Client: The target is a polymerase nucleotidyl transferase domain-containing protein from unclassified Deltaproteobacteria.

Target sequence: MAPTKIRKIVEKFKVGLRKAGFPPVRVYLFGSHARNEARRDSDIDICLVSREFKRHKERYRSEAVYIAFRTDPSIQLVLADPEEFKSNRLSPLFSRIRKEAIAA

Starting nanobody, numbered sequentially along the chain: QVQLQESGGGLVQAGGSLRLSCAASGRTDLTVLMAWFRQTPGKEREFVAAILVKQNKKLYADSVKGRLTISRGNAKNTVSLQMNVLKPDDTAVYYCAARLYDGEIIYLYWGQGTQVTVSS

The two are predicted to dock like this:
Amino acid sequence: MAPTKIRKIVEKFKVGLRKAGFPPVRVYLFGSHARNEARRDSDIDICLVSREFKRHKERYRSEAVYIAFRTDPSIQLVLADPEEFKSNRLSPLFSRIRKEAIAA
Amino acid sequence: QVQLQESGGGLVQAGGSLRLSCAASGRTDLTVLMAWFRQTPGKEREFVAAILVKQNKKLYADSVKGRLTISRGNAKNTVSLQMNVLKPDDTAVYYCAARLYDGEIIYLYWGQGTQVTVSS
């Protein structure tokens, strides 16, 4: 389970996405915070999953980065459509994310 | 790799102006966002301003709105922070930061910082 501070940051980020008119996204925490191995200066690794990222990924990426900076500059982002997220062959990164991710 | 070099810091009297510059070198065509942060001793880094490179969209912290302006610099891969009507509370080390796409992840890179000191 993520610490209270990280949960508040992720919730604030999700609110920011909704206010900016993002489509429904699944939000996953991964990396050291998801493994409960984070240090004080650890990045907050977040994966966003949406069908809409298949067509307009670069636009959504730019806006998500903007919102992430407003929320907490430690947030690092990965955006994926559902096919990318489920695929073991397309990116070893997504296999690792699915293994350790915590739904947020 | 990307390197960020800040310049333009120094000592200025209250009410004065200063212009900071940050030059990015390396793989700069992958830049999504460039930003300025500041830090006083004993406190965490505070967001100041950012610019989304492709959209030319600017974002400011409430504490600096109207006084500080981020813009693309004249030189390629440069951003600047114009600082007007400076107050002693603006005294800090100012850091340039950039978010760049590197594979599947958008990474955050930091410069080394430049000191701004505002005297009364």
């Amino acid at each position: 389970m993520a610490p209270t501070k990280i949960r508040k940051i992720v919730e604030k980020f999700k609110v920011g996405l909704r206010k900016a008119g993002f489509p429904p996204v699944r939000v996953y925490l991964f990396g050291s915070h998801a493994r409960n191995e984070a240090r004080r200066d650890s990045d907050i690794d977040i994966c966003l999953v949406s069908r809409e990222f298949k067509r307009h990924k670069e636009r959504y990426r730019s806006e998500a980065v903007y919102i992430a900076f407003r929320t907490d500059p430690s947030i690092q982002l990965v955006l994926a459509d559902p096919e990318e997220f489920k695929s073991n062959r397309l990116s070893p990164l997504f296999s690792r994310i699915r293994k350790e991710a915590i739904a947020a | 790799q990307v390197q960020l070099q800040e310049s333009g810091g120094g000592l200025v009297q209250a009410g004065g102006s200063l212009r900071l510059s940050c030059a990015a070198s390396g793989r700069t065509d992958l830049t999504v966002l460039m930003a300025w942060f500041r830090q006083t001793p004993g406190k965490e880094r505070e967001f100041v301003a950012a610019i989304l490179v492709k959209q030319n969209k600017k974002l400011y912290a409430d504490s600096v709105k109207g006084r500080l302006t981020i813009s693309r610099g004249n030189a390629k891969n440069t951003v600047s922070l114009q600082m007007n009507v400076l107050k002693p509370d603006d005294t800090a080390v100012y850091y340039c930061a950039a978010r760049l796409y590197d594979g599947e992840i958008i990474y955050l890179y930091w410069g080394q910082g430049t000191q701004v000191t505002v005297s009364s």

Consultant: Every structure and outcome here is a computed prediction, not a measurement.

Client: Would you keep the V32T mutant or drop it?

Consultant: Drop it; predicted binding suffers. The mutation puts a hydroxyl in place of a methyl in the binder's CDR1. Neither the starting design nor the mutant docks convincingly, so there are no reliable contacts to explain the difference. The start remains our reference.

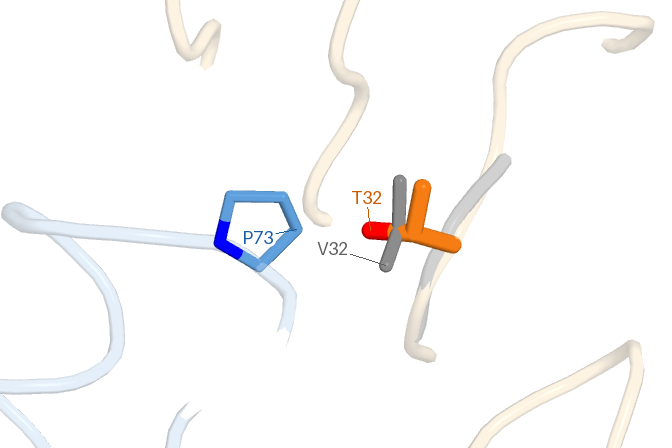
V32T near target Pro73, with the old binder laid onto the new pose, the old side chain gray, the new one orange and the target blue. Here and below, any dashes link polar atoms that lie close in one sampled model; the discussion ignores those that don't recur across predictions.

Client: Is the mutant with Y101N and Y107F worse at binding than the reference?

Consultant: Yes, it is predicted to be worse. One CDR3 tyrosine becomes a small amide and the other loses its hydroxyl. The binder's placement is still uncertain, so I can't trace the loss to either mutation.

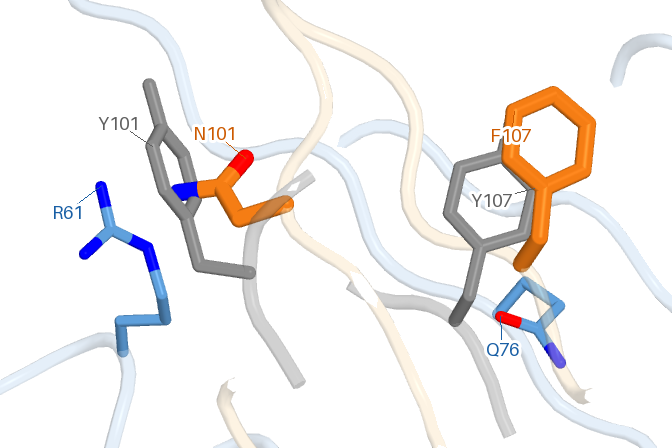
Y101N and Y107F with target Arg61 and Gln76.

Client: Relative to the reference, do K57R and Y101L together make a tighter or a looser binder?

Consultant: Much tighter, as modelled, and this mutant becomes the reference. A well-defined complex now appears. The binder's Arg57, in CDR2, forms a salt bridge with target Glu63, and its Leu101, in CDR3, rests against target Arg61. Arginine's broad charged tip suits a carboxylate, and leucine can lie along the hydrocarbon stem of an arginine. Both may help anchor the binder on this helix, but I can't divide the credit.

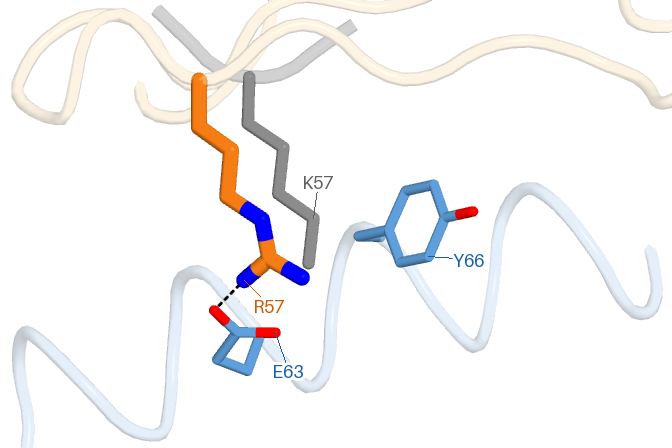
K57R with target Glu63 and Tyr66.

Client: Would you keep or drop L33I with A35P?

Consultant: Drop the pair; predicted binding suffers badly. In the reference, CDR1's Leu33 presses against target Val65, Tyr66 and Phe69, and its neighbour Ala35 also meets Phe69. The mutant no longer has a dependable binding position. Isoleucine branches closer to the backbone and proline removes a backbone hydrogen-bond donor, so either could distort the surface facing that hydrophobic patch.

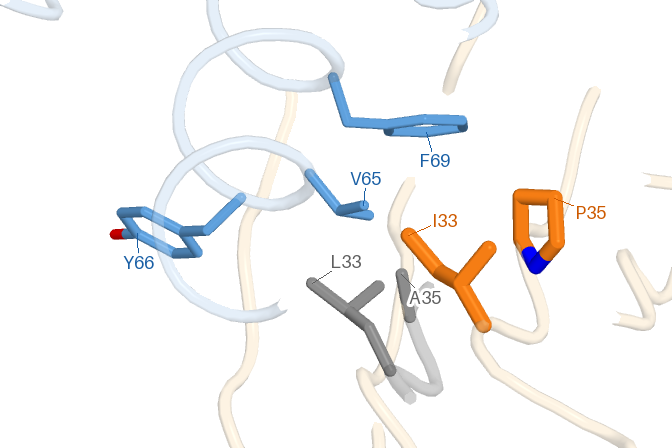
L33I and A35P with target Val65, Tyr66 and Phe69.

Client: Is E104I worse at binding than the reference?

Consultant: No, it's predicted to be better, so we carry it forward. The binder's Glu104, in CDR3, has a salt bridge to target Lys57, but it also lies near the target's negative Glu84 and against Leu93 and Phe94. Isoleucine gives up the bridge, removes the repulsion and spreads across target Val78, Leu90, Ser91, Leu93 and Phe94. This largely oily patch apparently prefers hydrocarbon to an acid. Elsewhere, several binder residues trade contacts around target Tyr66 and Phe69.

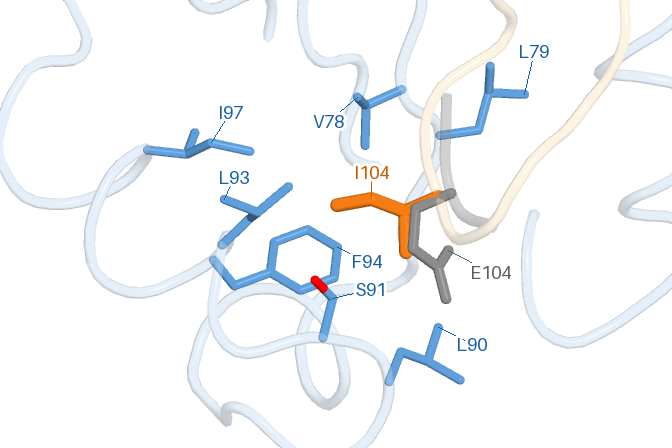
E104I with target Val78, Leu90, Ser91, Leu93 and Phe94.

Client: Does V32I give a tighter or a looser binder?

Consultant: Tighter in the prediction, making it the new reference. The binder's Val32 touches Ser62 and Val65 on the target helix. Isoleucine keeps both and also reaches Arg61, so its extra carbon probably fills spare room.

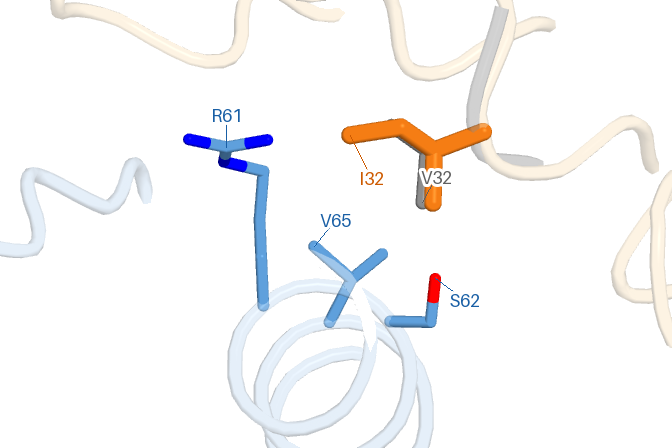
V32I with target Arg61, Ser62 and Val65.

Client: Would you keep L59S with I104V?

Consultant: Drop them; computed binding falls sharply. In CDR2, Leu59 lies against target Tyr66 and Arg70, whereas serine keeps the Tyr66 contact and hydrogen-bonds to Arg70. In CDR3, the shorter Val104 holds target Val78 and Phe94 but lets go of Ser91 and Leu93. The binder's Tyr107 also leaves target Gln76. One hydrogen bond seems poor compensation for the lost packing, though either mutation could dominate.

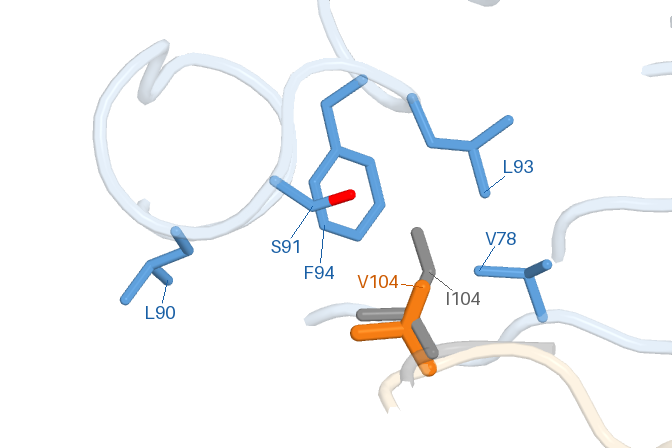
I104V with target Val78, Ser91, Leu93 and Phe94.

Client: Is R99L worse at binding than the reference?

Consultant: Yes, far worse by prediction. The binder's Arg99, in CDR3, leans on target Val65 and hydrogen-bonds to the backbone of Pro73 and Ile75. Leucine's side chain cannot make such bonds, and the mutant has no credible docked position. That suggests the site needs a polar tip.

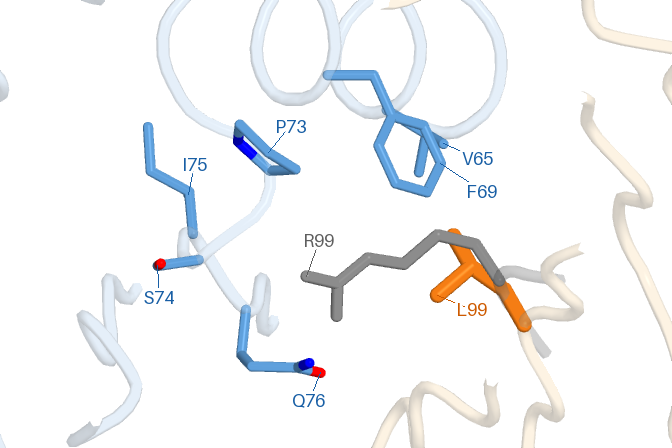
R99L with target Val65, Pro73 and Ile75.

Client: Is I32Q tighter or looser than the reference?

Consultant: Much looser, as modelled. The binder's Ile32 covers target Arg61, Ser62 and Val65, while glutamine retains only Arg61. A flexible polar side chain probably fits this stretch of helix less well than a compact hydrophobic one.

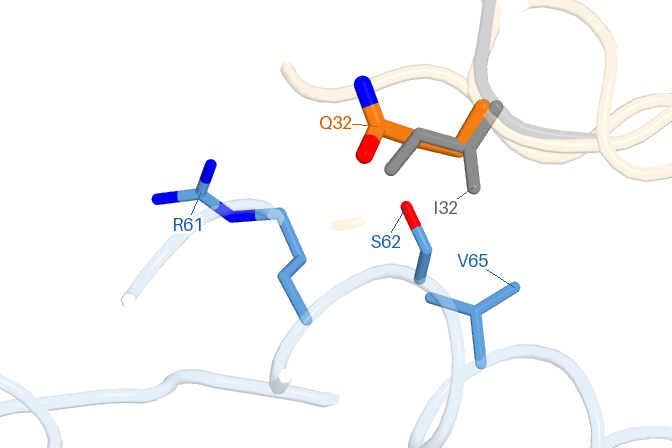
I32Q with target Arg61, Ser62 and Val65.

Client: Keep or drop the mutant with L33F and Y107L?

Consultant: Drop it; predicted binding suffers heavily. The binder's Phe33 meets target Val65 and Phe69 just as leucine does, so the extra bulk finds no new partner. Its Tyr107 rests on target Gln76, but Leu107 makes no lasting contact. Crowding at 33 or the lost contact at 107 could be responsible.

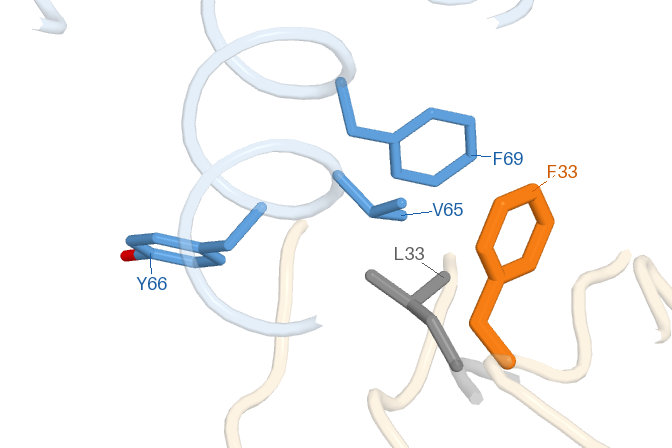
L33F with target Val65, Tyr66 and Phe69.

Client: Is I104Y with Y107R worse at binding than the reference?

Consultant: No, it's predicted to be better, and both mutations go forward. The binder's Tyr104 keeps target Ser91 and Phe94, adds Leu90 and gives up Val78 and Leu93. Its Arg107 only grazes target Gln76, where tyrosine packs against it. A broad ring may suit the patch around Leu90 and Phe94, but these contacts don't show which mutation brings the gain.

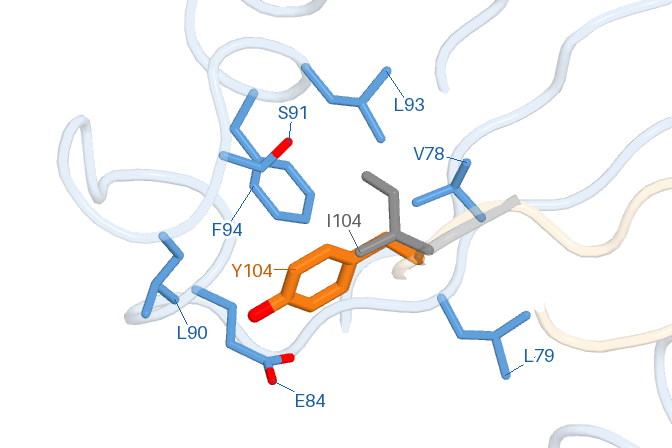
I104Y with target Val78, Leu90, Ser91, Leu93 and Phe94.

Client: Do Y104I and L108G make a tighter or a looser binder?

Consultant: Looser, the prediction says. Back at binder position 104, isoleucine regains target Val78 and Leu93 but loses Leu90. CDR3 position 108 only brushes target Gln76 as either leucine or glycine, and contacts around target Tyr66 and Phe69 rearrange. This fits a preference for tyrosine at 104, although glycine could also make the loop too flexible.

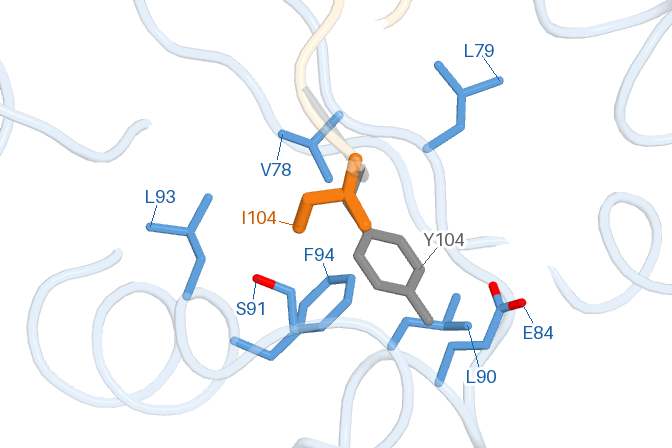
Y104I with target Val78, Leu90, Ser91, Leu93 and Phe94.

Client: Would you keep R99K with Y104G?

Consultant: Drop them; expected binding suffers. The binder's Lys99 preserves the Val65 contact and the bonds to the target backbone at Pro73 and Ile75, but misses Phe69, which arginine touches in this reference. Gly104 abandons target Leu90, Ser91 and Phe94 and merely skims Leu77, Val78 and Leu93. With other contacts shifting too, reduced packing at either site is a plausible cause.

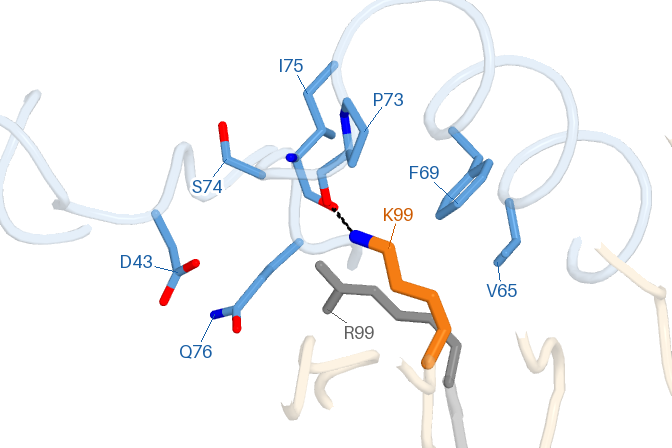
R99K with target Val65, Phe69, Pro73 and Ile75.

Client: Is the mutant with R99W and Y104H worse than the reference?

Consultant: Yes, its computed binding is far worse. The binder's Trp99 lies against target Val65, Phe69 and Pro73, but lacks arginine's hydrogen bonds to the backbone. His104, smaller and more polar than tyrosine, keeps only target Phe94. The binder's Lys58 also loses a backbone hydrogen bond to target Tyr66. Both mutations give something up, so neither takes the blame alone.

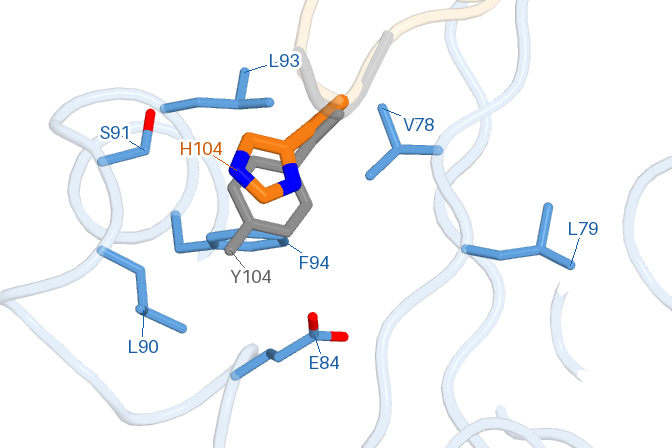
Y104H with target Leu90, Ser91 and Phe94.

Client: Tighter or looser with R99Y and L108G?

Consultant: Much looser in the model. The binder's Tyr99 keeps arginine's contacts, including the bonds to target Pro73 and Ile75, and adds packing on Pro73. Gly108, like leucine, hardly meets target Gln76. These local contacts don't explain the drop. Farther off, the binder's Lys58 loses its bond to target Tyr66 and its Leu59 leaves Phe69, so a rigid ring or a looser loop may shift the fit.

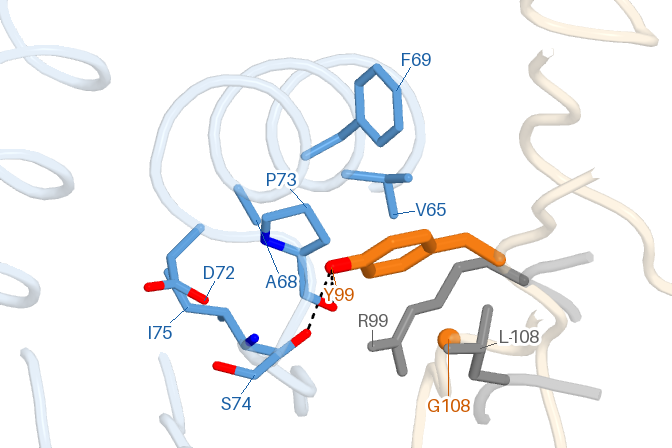
R99Y and L108G with target Val65, Phe69, Pro73 and Ile75.

Client: Would you keep or drop I105Y?

Consultant: Drop it; predicted binding suffers greatly. CDR3's Ile105 nestles against target Gln76, Val78 and Leu93. Tyrosine keeps the last two, reaches target Phe30 and hydrogen-bonds to Asp45 and Gln76, while the binder's Lys58 loses its bond to target Tyr66. The new contacts look attractive, but the ring may be too large, or its hydroxyl too costly to strip of water.

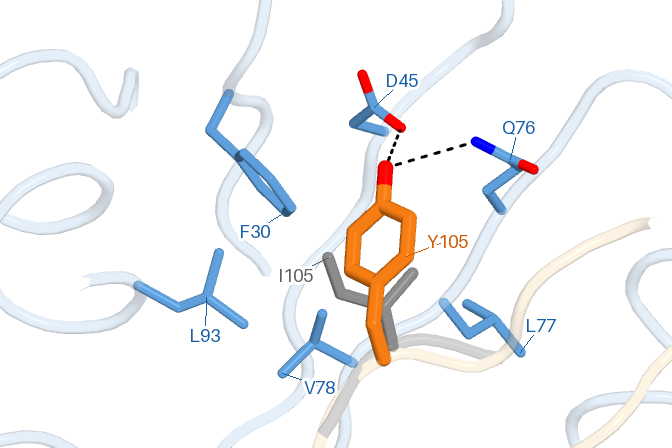
I105Y with target Phe30, Asp45, Gln76, Val78 and Leu93.

Client: Is R99N worse at binding than the reference?

Consultant: Yes, predicted binding is worse. The binder's Asn99 retains only target Val65, apparently too short to reach Phe69 or the backbone of Pro73 and Ile75. Still, the loss is milder than in the mutants with leucine or an aromatic here, hinting that polarity matters as well as reach.

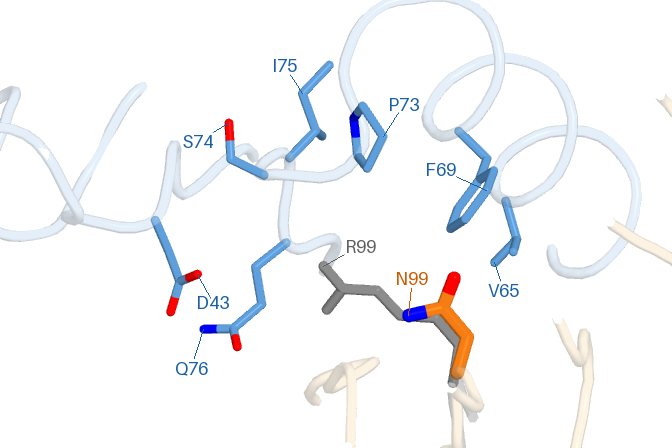
R99N with target Val65, Phe69, Pro73 and Ile75.

Client: Is R107Y a tighter or a looser binder?

Consultant: Looser, as predicted. Arginine and tyrosine at binder position 107 both make only glancing contact with target Gln76, so the contacts offer no explanation. This single mutation does show that the predictions prefer Arg107 alongside Tyr104.

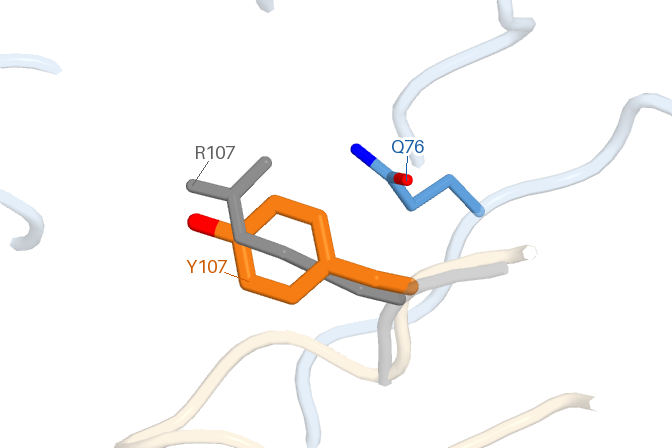
R107Y with target Gln76.

Client: Which design comes out best overall?

Consultant: The one carrying V32I, K57R, Y101L, E104Y and Y107R. It has a confidently modelled interface and far better predicted binding than the start.

Final sequence: QVQLQESGGGLVQAGGSLRLSCAASGRTDLTILMAWFRQTPGKEREFVAAILVKQNRKLYADSVKGRLTISRGNAKNTVSLQMNVLKPDDTAVYYCAARLLDGYIIRLYWGQGTQVTVSS

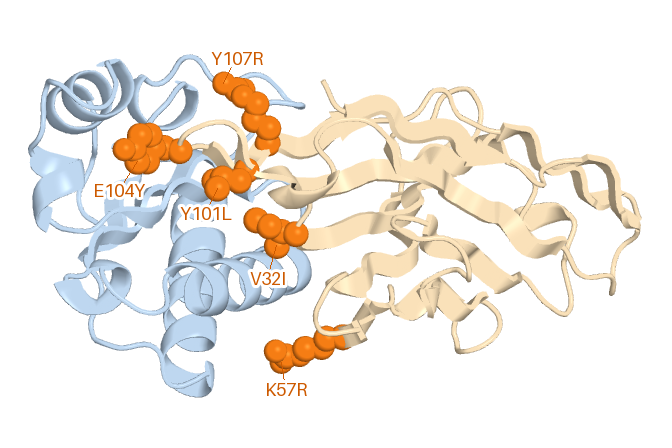
The final complex, with the target pale blue, the binder pale orange and side chains that differ from the start as orange spheres.

Client: What does this target want from a binder?

Consultant: The predictions favor hydrophobic cover for the target helix from Arg61 to Phe69, supplied by the binder's Ile32, Leu33, Ala35, Leu59 and Leu101, with framework Phe37 and Phe47 also meeting Phe69. Salt bridges border it, joining binder Arg57 to target Glu63 and binder Lys54 to target Glu58.

In CDR3, they favor arginine at 99, long and polar enough to pack while bonding to the target backbone at Pro73 and Ile75. Position 104 does best with a large, mostly hydrophobic side chain, such as tyrosine, against target Leu90 and Phe94. Isoleucine suits 105, beside target Val78 and Leu93, and the binder's Ile106 pairs backbone to backbone with target Leu77. Arginine is preferred at 107, for reasons the contacts leave open.

They argue against polar residues at binder position 32, an acid at 104, tyrosine at 105 and replacing Arg99. Changes at 33, 35, 59 and 108 also appear only in mutants with weaker predicted binding, though always paired with another mutation.